Editing an antibody Fv against a cyanobacterial nucleotidyl transferase domain

The target was a polymerase nucleotidyl transferase domain-containing protein from Cyanophyceae.

Target sequence: MNINQLIQEKREEIIMIAAKHGASNLRIFGSVARGEADENSDLDLLIDYDSKKRSPWFPLRLIRELETLLGCKVDIVTEQGLKDRIKERVLQEAMRL

Starting Fv, numbered sequentially along each chain: VH: QVQLVQSGAEVKETGESLNISCKVSGNSFDDFLISWVRQMPGNGLEWMGRILLFLSLSNYRPSFQGHVTISADKSTSTAYLQWRSLKASDTAMYYCAREPTDFDGEPSSDGYGDIWGQGTMVTVSS VL: EIVMTQSPLTLPVTPGAPASISCRSSQSLYRYGYFSLLDWYLQKPGQSPQLLIYLASNRASGVPDRFSGSGSGTDFTLKISRVEAEDVGVYYCMQTQLLGDFGQGTRLEIK

Here is the predicted structure of the unmutated complex.
């Protein structure tokens, strides 16, 4: 099963886990969004985040639960966390989950 | 306070089935990742797999895939490690553990840690 | 599977002396820009394991400050500044990426 099929099959679970951790407006970017992903690709997610639920270790718990669900590496960023050099590209390629 | 209480020691024969349990006391059952860890006699620790209790989703170290089943029952706050057919090499101590996490994530708290069950000794004779 | 290699496997220590345990992973454990997904555990005789250090360098709740962790990527060290009798047991490093892998353990003994 390729990563795109897995993400669509698990879409509701991804959203439920994210919401549990205060994350919303999930968007895919990177190789999956560009149609360049293979079986070893990470899932890159851009999120909105409720800072009142933040722990010092955010987003580690969210990532670990998503990785348990998906069986692949997951990276999480917010718009504030994006490097200026790549921010425009990421926002343009991002696809709503 | 959250505690993990495991079922008692088991003496079994090769080919028998077995289900050992790990009961989570306290609130927040759904917030846990529970791992199972094997320790064969005189040997070190082996991570077997985990369950995400929120969705009852398990993943496994490949060497245990198909040999054991990790599951949970939310109504009783209990995680399980199950064998359909025991082997002599399954003789070991088995631990359940809540994976390390920030306990509540509040600004005034620094409670980062894990919680382990007391262990369940399983002896399998051929 | 990530191979975790500890050294030494047995560490006899005079009470009050420092101790150092090495852990090396077969792959980088570096994630998310600056976390290393490496934990340290202690299993005292007859007890369940307990977390000492998480994310390479952070002490878990209740762990004395004589324990410290360092390293990143593939090379990690656990240090005990002054060994006490209660520190006897087996120390394990563990990688915590997608799956888990323990090192083979280091038995700390009082000589």
């Amino acid at each position: 099963m390729n990563i795109n099929q897995l993400i669509q099959e698990k879409r509701e679970e991804i959203i439920m886990i994210a919401a549990k951790h205060g994350a919303s407006n999930l968007r895919i970017f990177g190789s999956v969004a560009r149609g360049e992903a293979d079986e070893n690709s990470d899932l890159d997610l851009l999120i909105d985040y409720d800072s009142k639920k933040r722990s010092p270790w955010f987003p580690l718990r969210l990532i670990r639960e998503l990785e348990t669900l998906l069986g692949c590496k997951v990276d999480i960023v917010t718009e504030q966390g994006l490097k200026d050099r790549i921010k425009e590209r990421v926002l343009q390629e991002a696809m709503r989950l | 306070q959250v505690q993990l209480v495991q079922s008692g020691a088991e003496v079994k024969e090769t080919g028998e089935s077995l289900n050992i349990s790990c009961k989570v006391s306290g609130n927040s059952f759904d917030d846990f990742l529970i791992s199972w860890v094997r320790q064969m006699p005189g040997n070190g620790l082996e991570w077997m797999g985990r369950i995400l209790l929120f969705l009852s989703l398990s993943n496994y170290r490949p060497s245990f895939q198909g040999h054991v089943t990790i599951s949970a029952d939310k109504s009783t706050s209990t995680a399980y490690l199950q064998w359909r057919s025991l082997k002599a090499s399954d003789t070991a101590m088995y631990y359940c553990a809540r994976e390390p996490t920030d306990f509540d994530g509040e600004p005034s708290s620094d409670g980062y840690g894990d919680i382990w069950g007391q262990g369940t000794m399983v002896t399998v004779s051929s | 599977e990530i191979v975790m290699t500890q050294s030494p496997l047995t560490l006899p220590v005079t009470p009050g002396a420092p101790a150092s345990i090495s852990c090396r992973s077969s792959q980088s454990l570096y994630r998310y820009g600056y976390f290393s997904l490496l934990d340290w555990y202690l299993q005292k005789p007859g007890q369940s394991p307990q977390l000492l250090i998480y994310l390479a360098s952070n002490r878990a709740s209740g762990v004395p400050d004589r324990f410290s962790g360092s390293g990143s990527g593939t090379d990690f060290t656990l240090k005990i500044s002054r060994v006490e009798a209660e520190d006897v047991g087996v120390y394990y490093c563990m990688q915590t990426q997608l799956l888990g892998d323990f090192g083979q353990g280091t038995r700390l003994e009082i000589k």

All structures and binding outcomes here were computed, and none came from an assay.

1. The first round put arginine in place of heavy Leu55 (CDR-H2), which touched target Glu13 and Ile17, and glutamate in place of heavy Asp102 (CDR-H3), which engaged target Ser55, Trp57 and Arg61. In silico, the pair roughly matched the starting design, which remained the baseline. A salt bridge to target Glu13 appeared, but the one to Arg61 vanished along with heavy Phe54's packing, so gains and losses may have cancelled.

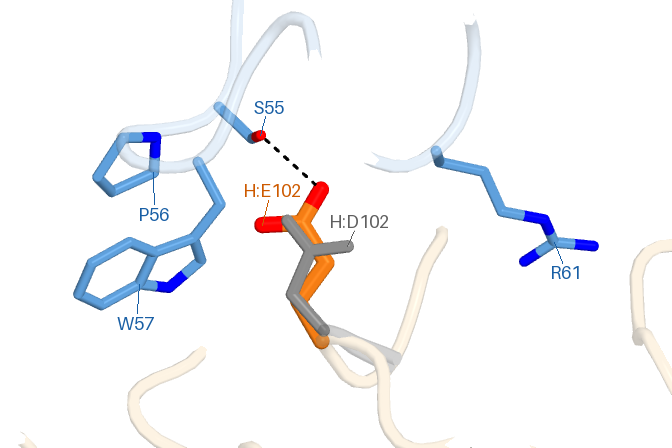
Glutamate (orange) in place of heavy Asp102 (gray), with target Ser55, Pro56, Trp57 and Arg61 in blue. Throughout, dashed lines are the polar contacts of just the one model drawn; the text goes by what most predictions agree on, which may be fewer bonds.

2. Histidine went in place of light Tyr54, a framework residue lying against target Trp57. Predicted affinity hardly moved, and the baseline stayed. Histidine made no lasting contact, though light Leu37 now reached target Leu60, perhaps compensating.

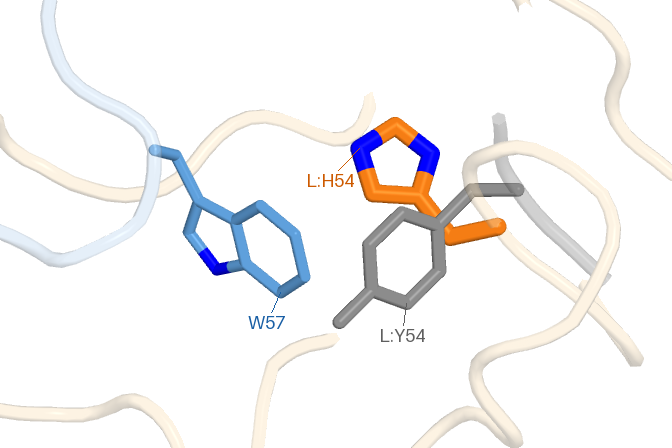
Histidine in place of light Tyr54, with target Trp57.

3. Valine went in place of heavy Phe54 (CDR-H2), which covered target Met16, Ile17 and Lys20, and glycine in place of light Arg31 (CDR-L1), which formed salt bridges with target Glu67 and Asp75, touched Lys73 and hydrogen-bonded to Val74's backbone. The variant underperformed severely in silico. It could not be placed reliably on the target, and either truncation might have been responsible.

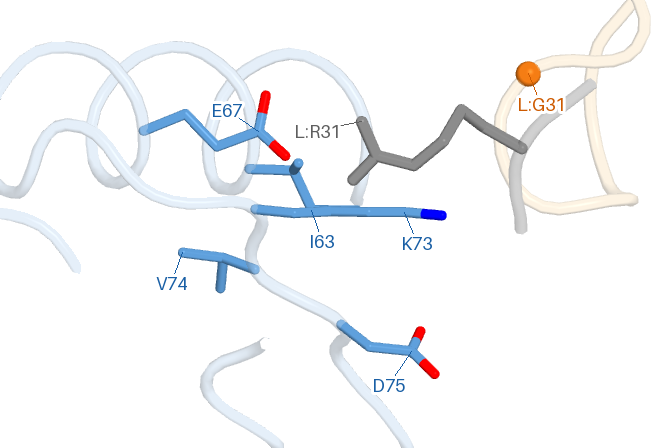
Glycine in place of light Arg31, with target Ile63, Glu67, Lys73, Val74 and Asp75.

4. This round combined tyrosine in place of the salt-bridging light Arg31 with asparagine in place of light Phe35, a CDR-L1 neighbor of target Trp57. The edits were expected to reduce affinity greatly. No dependable binding geometry emerged, plausibly because charge pairing, aromatic packing or both were lost.

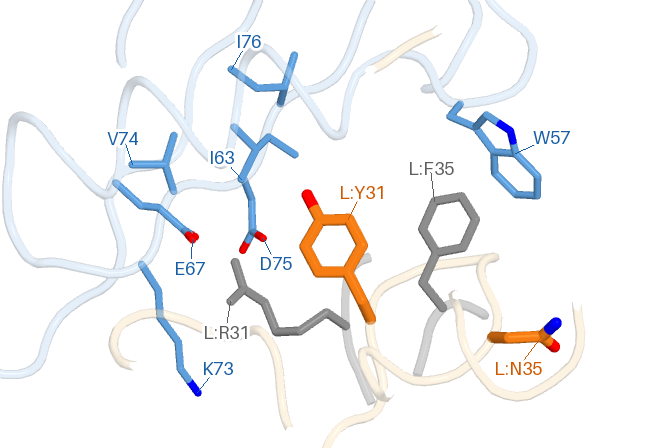
Tyrosine and asparagine in place of light Arg31 and Phe35, overlaid on the earlier pose, with target Trp57, Glu67 and Asp75.

5. Phenylalanine was tried in place of light Tyr54, beside target Trp57. It outperformed the baseline in silico and was carried forward. The ring kept that contact, heavy Leu33 and Thr101 reached target Glu65 and Arg61 respectively, and light Leu98 left target Gly71. A wholly nonpolar ring probably suited the tryptophan better than tyrosine or histidine did.

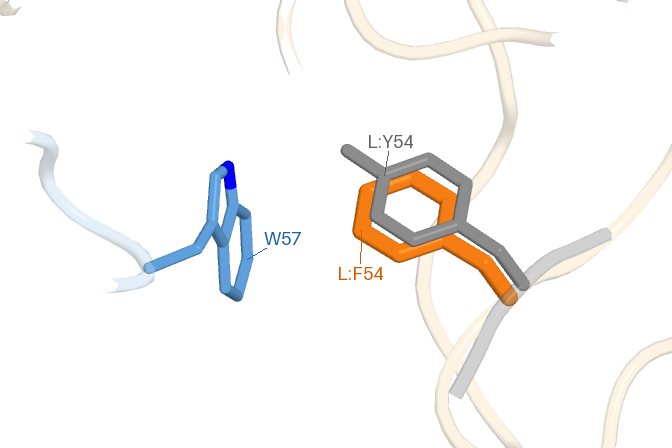
Phenylalanine in place of light Tyr54, with target Trp57.

6. Glutamate went in place of light Gln97 (CDR-L3), which hydrogen-bonded to target Lys73. The edit was expected to reduce affinity. Despite the opposite charges, glutamate held no steady contact, and light Leu98 lost target Cys72. Those losses apparently outweighed new heavy-chain contacts with target Arg64 and His21.

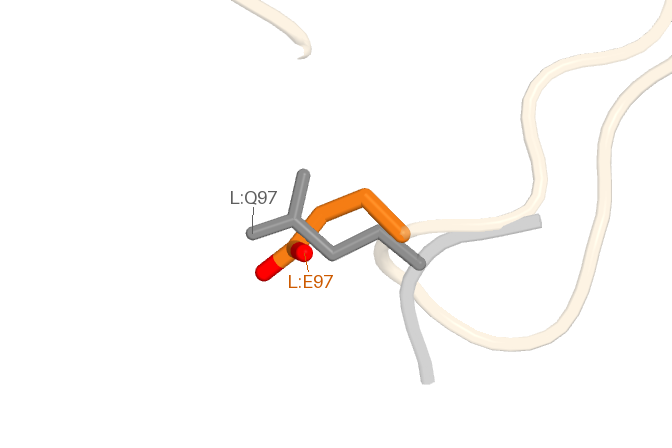
Glutamate in place of light Gln97, with the old binder overlaid on the new pose.

7. Serine in place of heavy Tyr112 (CDR-H3), which rested on target Trp57, came with tryptophan in place of light Tyr32 (CDR-L1), which touched target Ile63 and Asp75. In silico, the pair underperformed by a wide margin. Tryptophan added packing on target Pro59 and a hydrogen bond to Asp75, but serine scarcely reached Trp57, and heavy Asp102 lost target Ser55. Uncovering that loop may have been the cost, although neither edit was isolated.

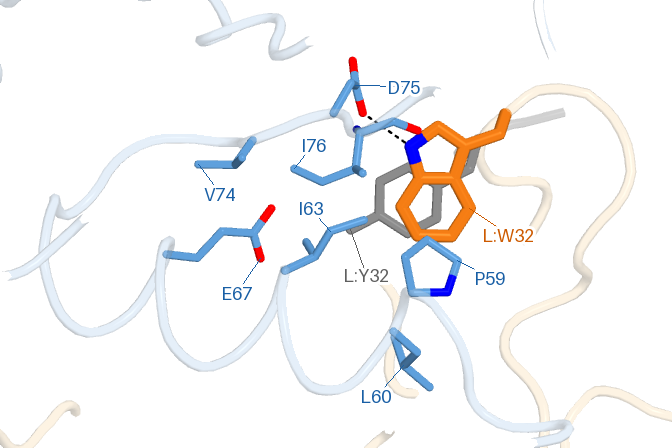
Tryptophan in place of light Tyr32, with target Pro59, Ile63 and Asp75.

8. Glutamate went in place of heavy Leu52 (CDR-H2), which leaned on target Glu65. A large drop in affinity was expected. The complex could not be modelled confidently; a charged group probably fitted poorly where leucine had packed, and repulsion from target Glu65 could have contributed.

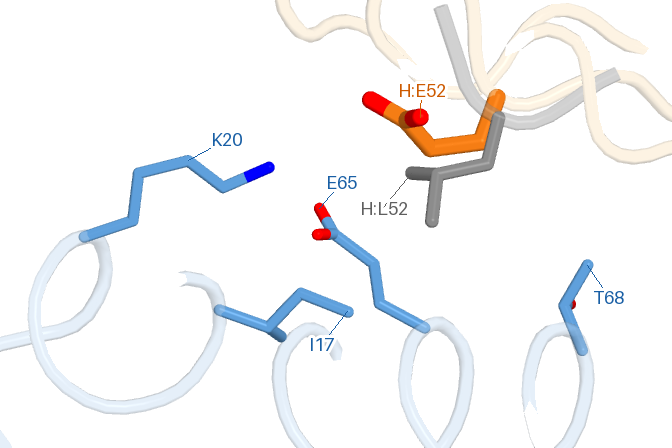
Glutamate in place of heavy Leu52, with target Ile17, Lys20, Glu65 and Thr68.

9. CDR-H2 received tryptophan in place of heavy Phe54, over target Met16, Ile17 and Lys20, and alanine in place of heavy Leu57, against target Leu69. Together they were expected to enhance affinity, and both joined the baseline. Tryptophan covered target Met16 and Ile17, alanine still reached Leu69, and heavy Asn59 hydrogen-bonded to target Glu67's backbone. Redistributing bulk may have seated the loop better against the helices.

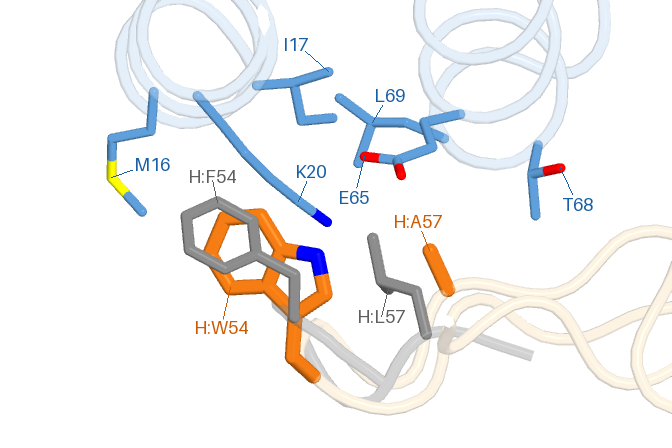
Tryptophan and alanine in place of heavy Phe54 and Leu57, with target Met16, Ile17 and Leu69.

10. Phenylalanine went in place of heavy Arg50 (CDR-H2), which touched target Thr68 near the like-charged Arg64, and asparagine in place of light Arg31, the partner of target Glu67 and Asp75. The variant underperformed drastically in silico. It had no trustworthy placement, like the earlier variants lacking light Arg31. That suggested the salt bridges mattered, though a second edit was always present.

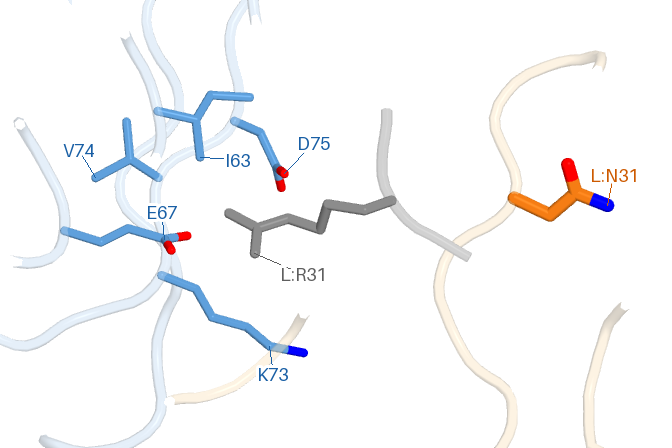
Asparagine in place of light Arg31, overlaid on the earlier pose, with target Glu67, Val74 and Asp75.

11. Arginine in place of heavy Leu52, then touching target Glu65 and Thr68, was paired with glycine in place of light Tyr32, then against target Pro59, Ile76 and Val77. These edits were expected to reduce affinity sharply. No reliable complex formed in the model. Heavy position 52 may tolerate neither charge, although losing the tyrosine ring could also have explained it.

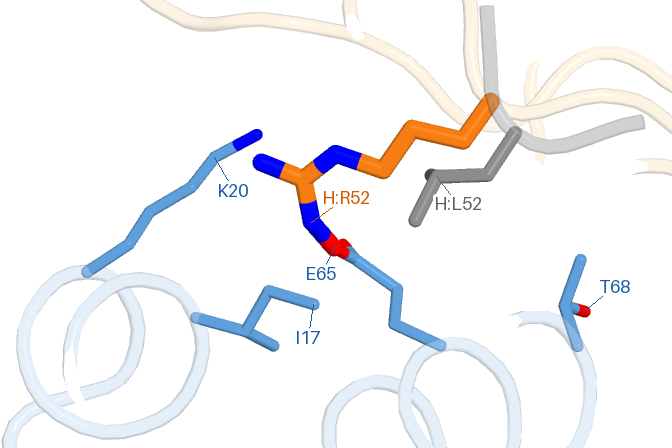
Arginine in place of heavy Leu52, with target Ile17, Lys20, Glu65 and Thr68.

12. Aspartate went in place of heavy Glu99 (CDR-H3), which only grazed target Arg64. It ran about level with the baseline in silico and was not kept. Aspartate formed a salt bridge with target Arg64, but hydrogen bonds to Ser55, Arg61 and Glu67 disappeared elsewhere, possibly offsetting the gain.

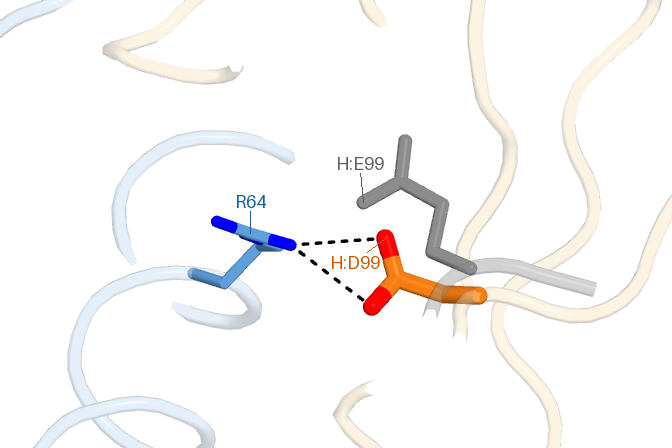
Aspartate in place of heavy Glu99, with target Arg64.

13. CDR-H3 took glutamate in place of heavy Gly113 and threonine in place of heavy Asp114, neither of which steadily touched the target. The pair underperformed in silico. The new residues made no stable contact either, and shifts elsewhere offered no clear explanation. Altered loop conformation was one possibility.

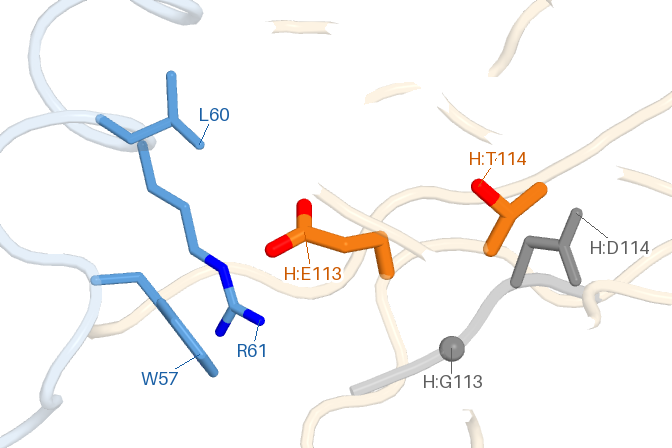
Glutamate and threonine in place of heavy Gly113 and Asp114, with target Trp57, Leu60 and Arg61.

14. Tyrosine went in place of heavy Leu33 (CDR-H1), nestled against target Arg64, Glu65 and Thr68, and glycine in place of heavy Ser58 (CDR-H2), which brushed target Thr68. Affinity was expected to fall steeply. Tyrosine hydrogen-bonded to all three neighbors, yet contacts with target Glu13, Trp57 and Glu67 were lost elsewhere. The ring may have displaced the Fv, or glycine may have loosened its loop.

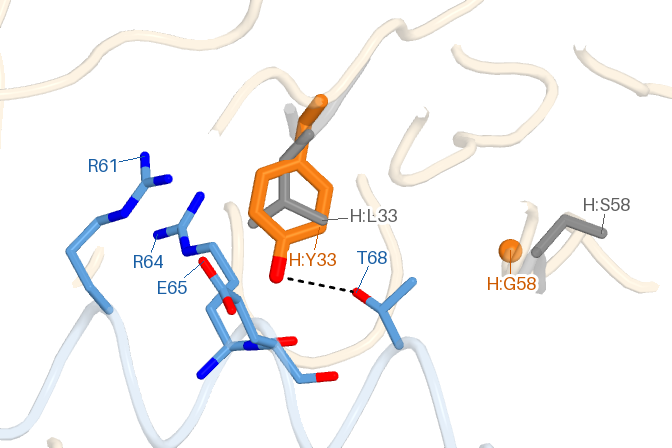
Tyrosine and glycine in place of heavy Leu33 and Ser58, with target Arg64, Glu65 and Thr68.

15. Arginine in place of heavy Asp31 (CDR-H1), just within reach of target Arg61, accompanied histidine in place of light Tyr32, which contacted target Pro59, Ile76 and Val77. Predicted affinity was essentially unchanged, so neither was retained. Arginine lay against target Lys20 and histidine kept only Pro59, suggesting that the tyrosine's other contacts were dispensable or compensated.

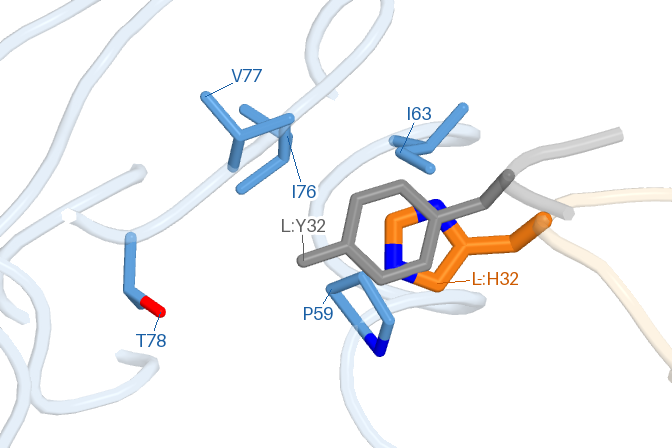
Histidine in place of light Tyr32, with target Pro59, Ile76 and Val77.

16. Isoleucine went in place of heavy Leu55, on target Glu13 and Ile17, and lysine in place of heavy Ala57, on target Leu69. The combination underperformed the baseline in silico. Both new side chains settled on target Leu69, and hydrogen bonds to Arg61 and Glu67 were lost. Branching or added bulk may have shifted the loop.

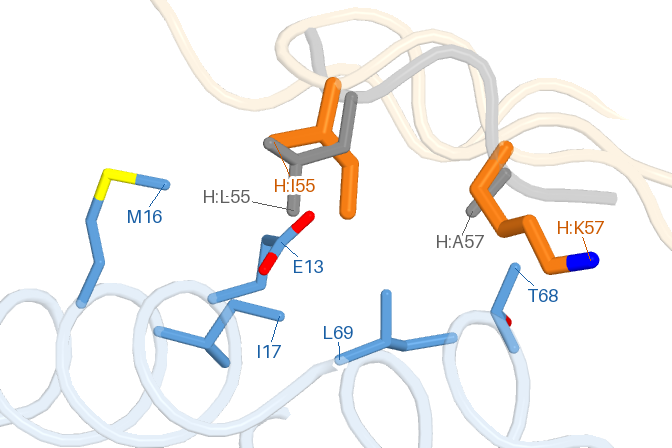
Isoleucine and lysine in place of heavy Leu55 and Ala57, with target Glu13, Ile17 and Leu69.

17. Valine was tried in place of light Thr96 (CDR-L3), which hydrogen-bonded to target Arg64 through both backbone and side chain. The result was a near tie in silico, leaving the baseline unchanged. The backbone bond survived, and a salt bridge from heavy Glu99 to target Arg64 perhaps made up for the missing hydroxyl.

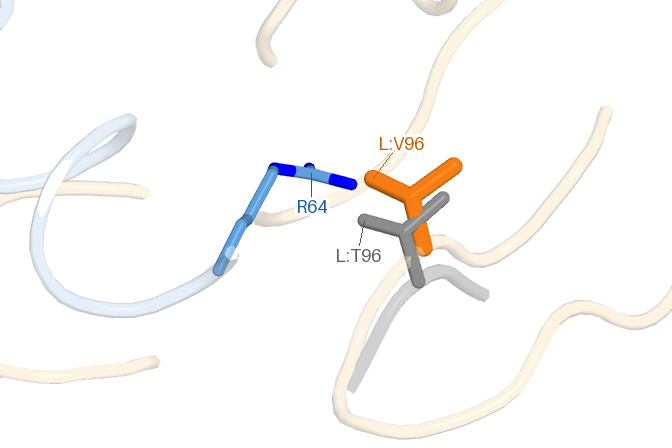
Valine in place of light Thr96, with target Arg64.

18. CDR-L1 received tryptophan in place of light Phe35, against target Trp57, and aspartate in place of light Leu37, which skimmed target Leu60 and Arg64. The pair outperformed the baseline in silico and was kept. Tryptophan lay over target Pro59 and Leu60, heavy Tyr112 also reached target Leu60, and heavy Arg50 no longer sat close to target Arg64, which the aspartate only grazed. Fuller packing, better charge balance or both may have helped.

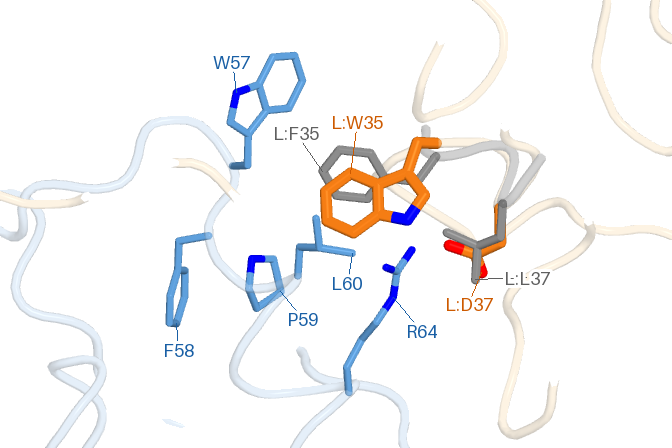
Tryptophan and aspartate in place of light Phe35 and Leu37, with target Trp57, Pro59, Leu60 and Arg64.

The best design carried heavy Trp54 and Ala57 with light Trp35, Asp37 and Phe54, and it far outperformed the start in silico.

Final Fv: VH: QVQLVQSGAEVKETGESLNISCKVSGNSFDDFLISWVRQMPGNGLEWMGRILLWLSASNYRPSFQGHVTISADKSTSTAYLQWRSLKASDTAMYYCAREPTDFDGEPSSDGYGDIWGQGTMVTVSS VL: EIVMTQSPLTLPVTPGAPASISCRSSQSLYRYGYWSDLDWYLQKPGQSPQLLIFLASNRASGVPDRFSGSGSGTDFTLKISRVEAEDVGVYYCMQTQLLGDFGQGTRLEIK

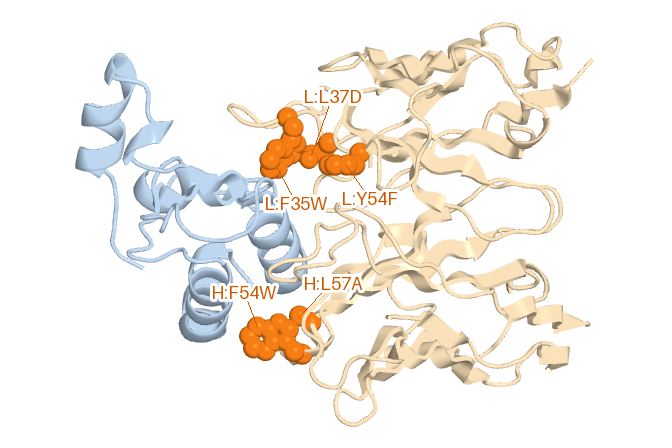
The final complex, with the target pale blue, the binder pale orange and the changed side chains as orange spheres.

The predictions favored aromatic cover for target Trp57, Pro59 and Leu60, supplied by heavy Tyr112 and light Trp35 and Phe54. Along the target's helices, they favored nonpolar heavy-chain residues: leucine at 33, 52 and 55, and tryptophan at 54 paired with alanine at 57. The preferred polar anchors were light Arg31 for target Glu67 and Asp75, and neutral light Gln97 for target Lys73.

They disfavored charge at heavy 52 and glutamate at light 97. On the evidence of paired edits only, they also argued against replacing light Arg31, shrinking heavy 54 or 112, enlarging heavy 33, or altering heavy 113 and 114. Extra salt bridges or hydrogen bonds often brought no predicted gain when other contacts were lost.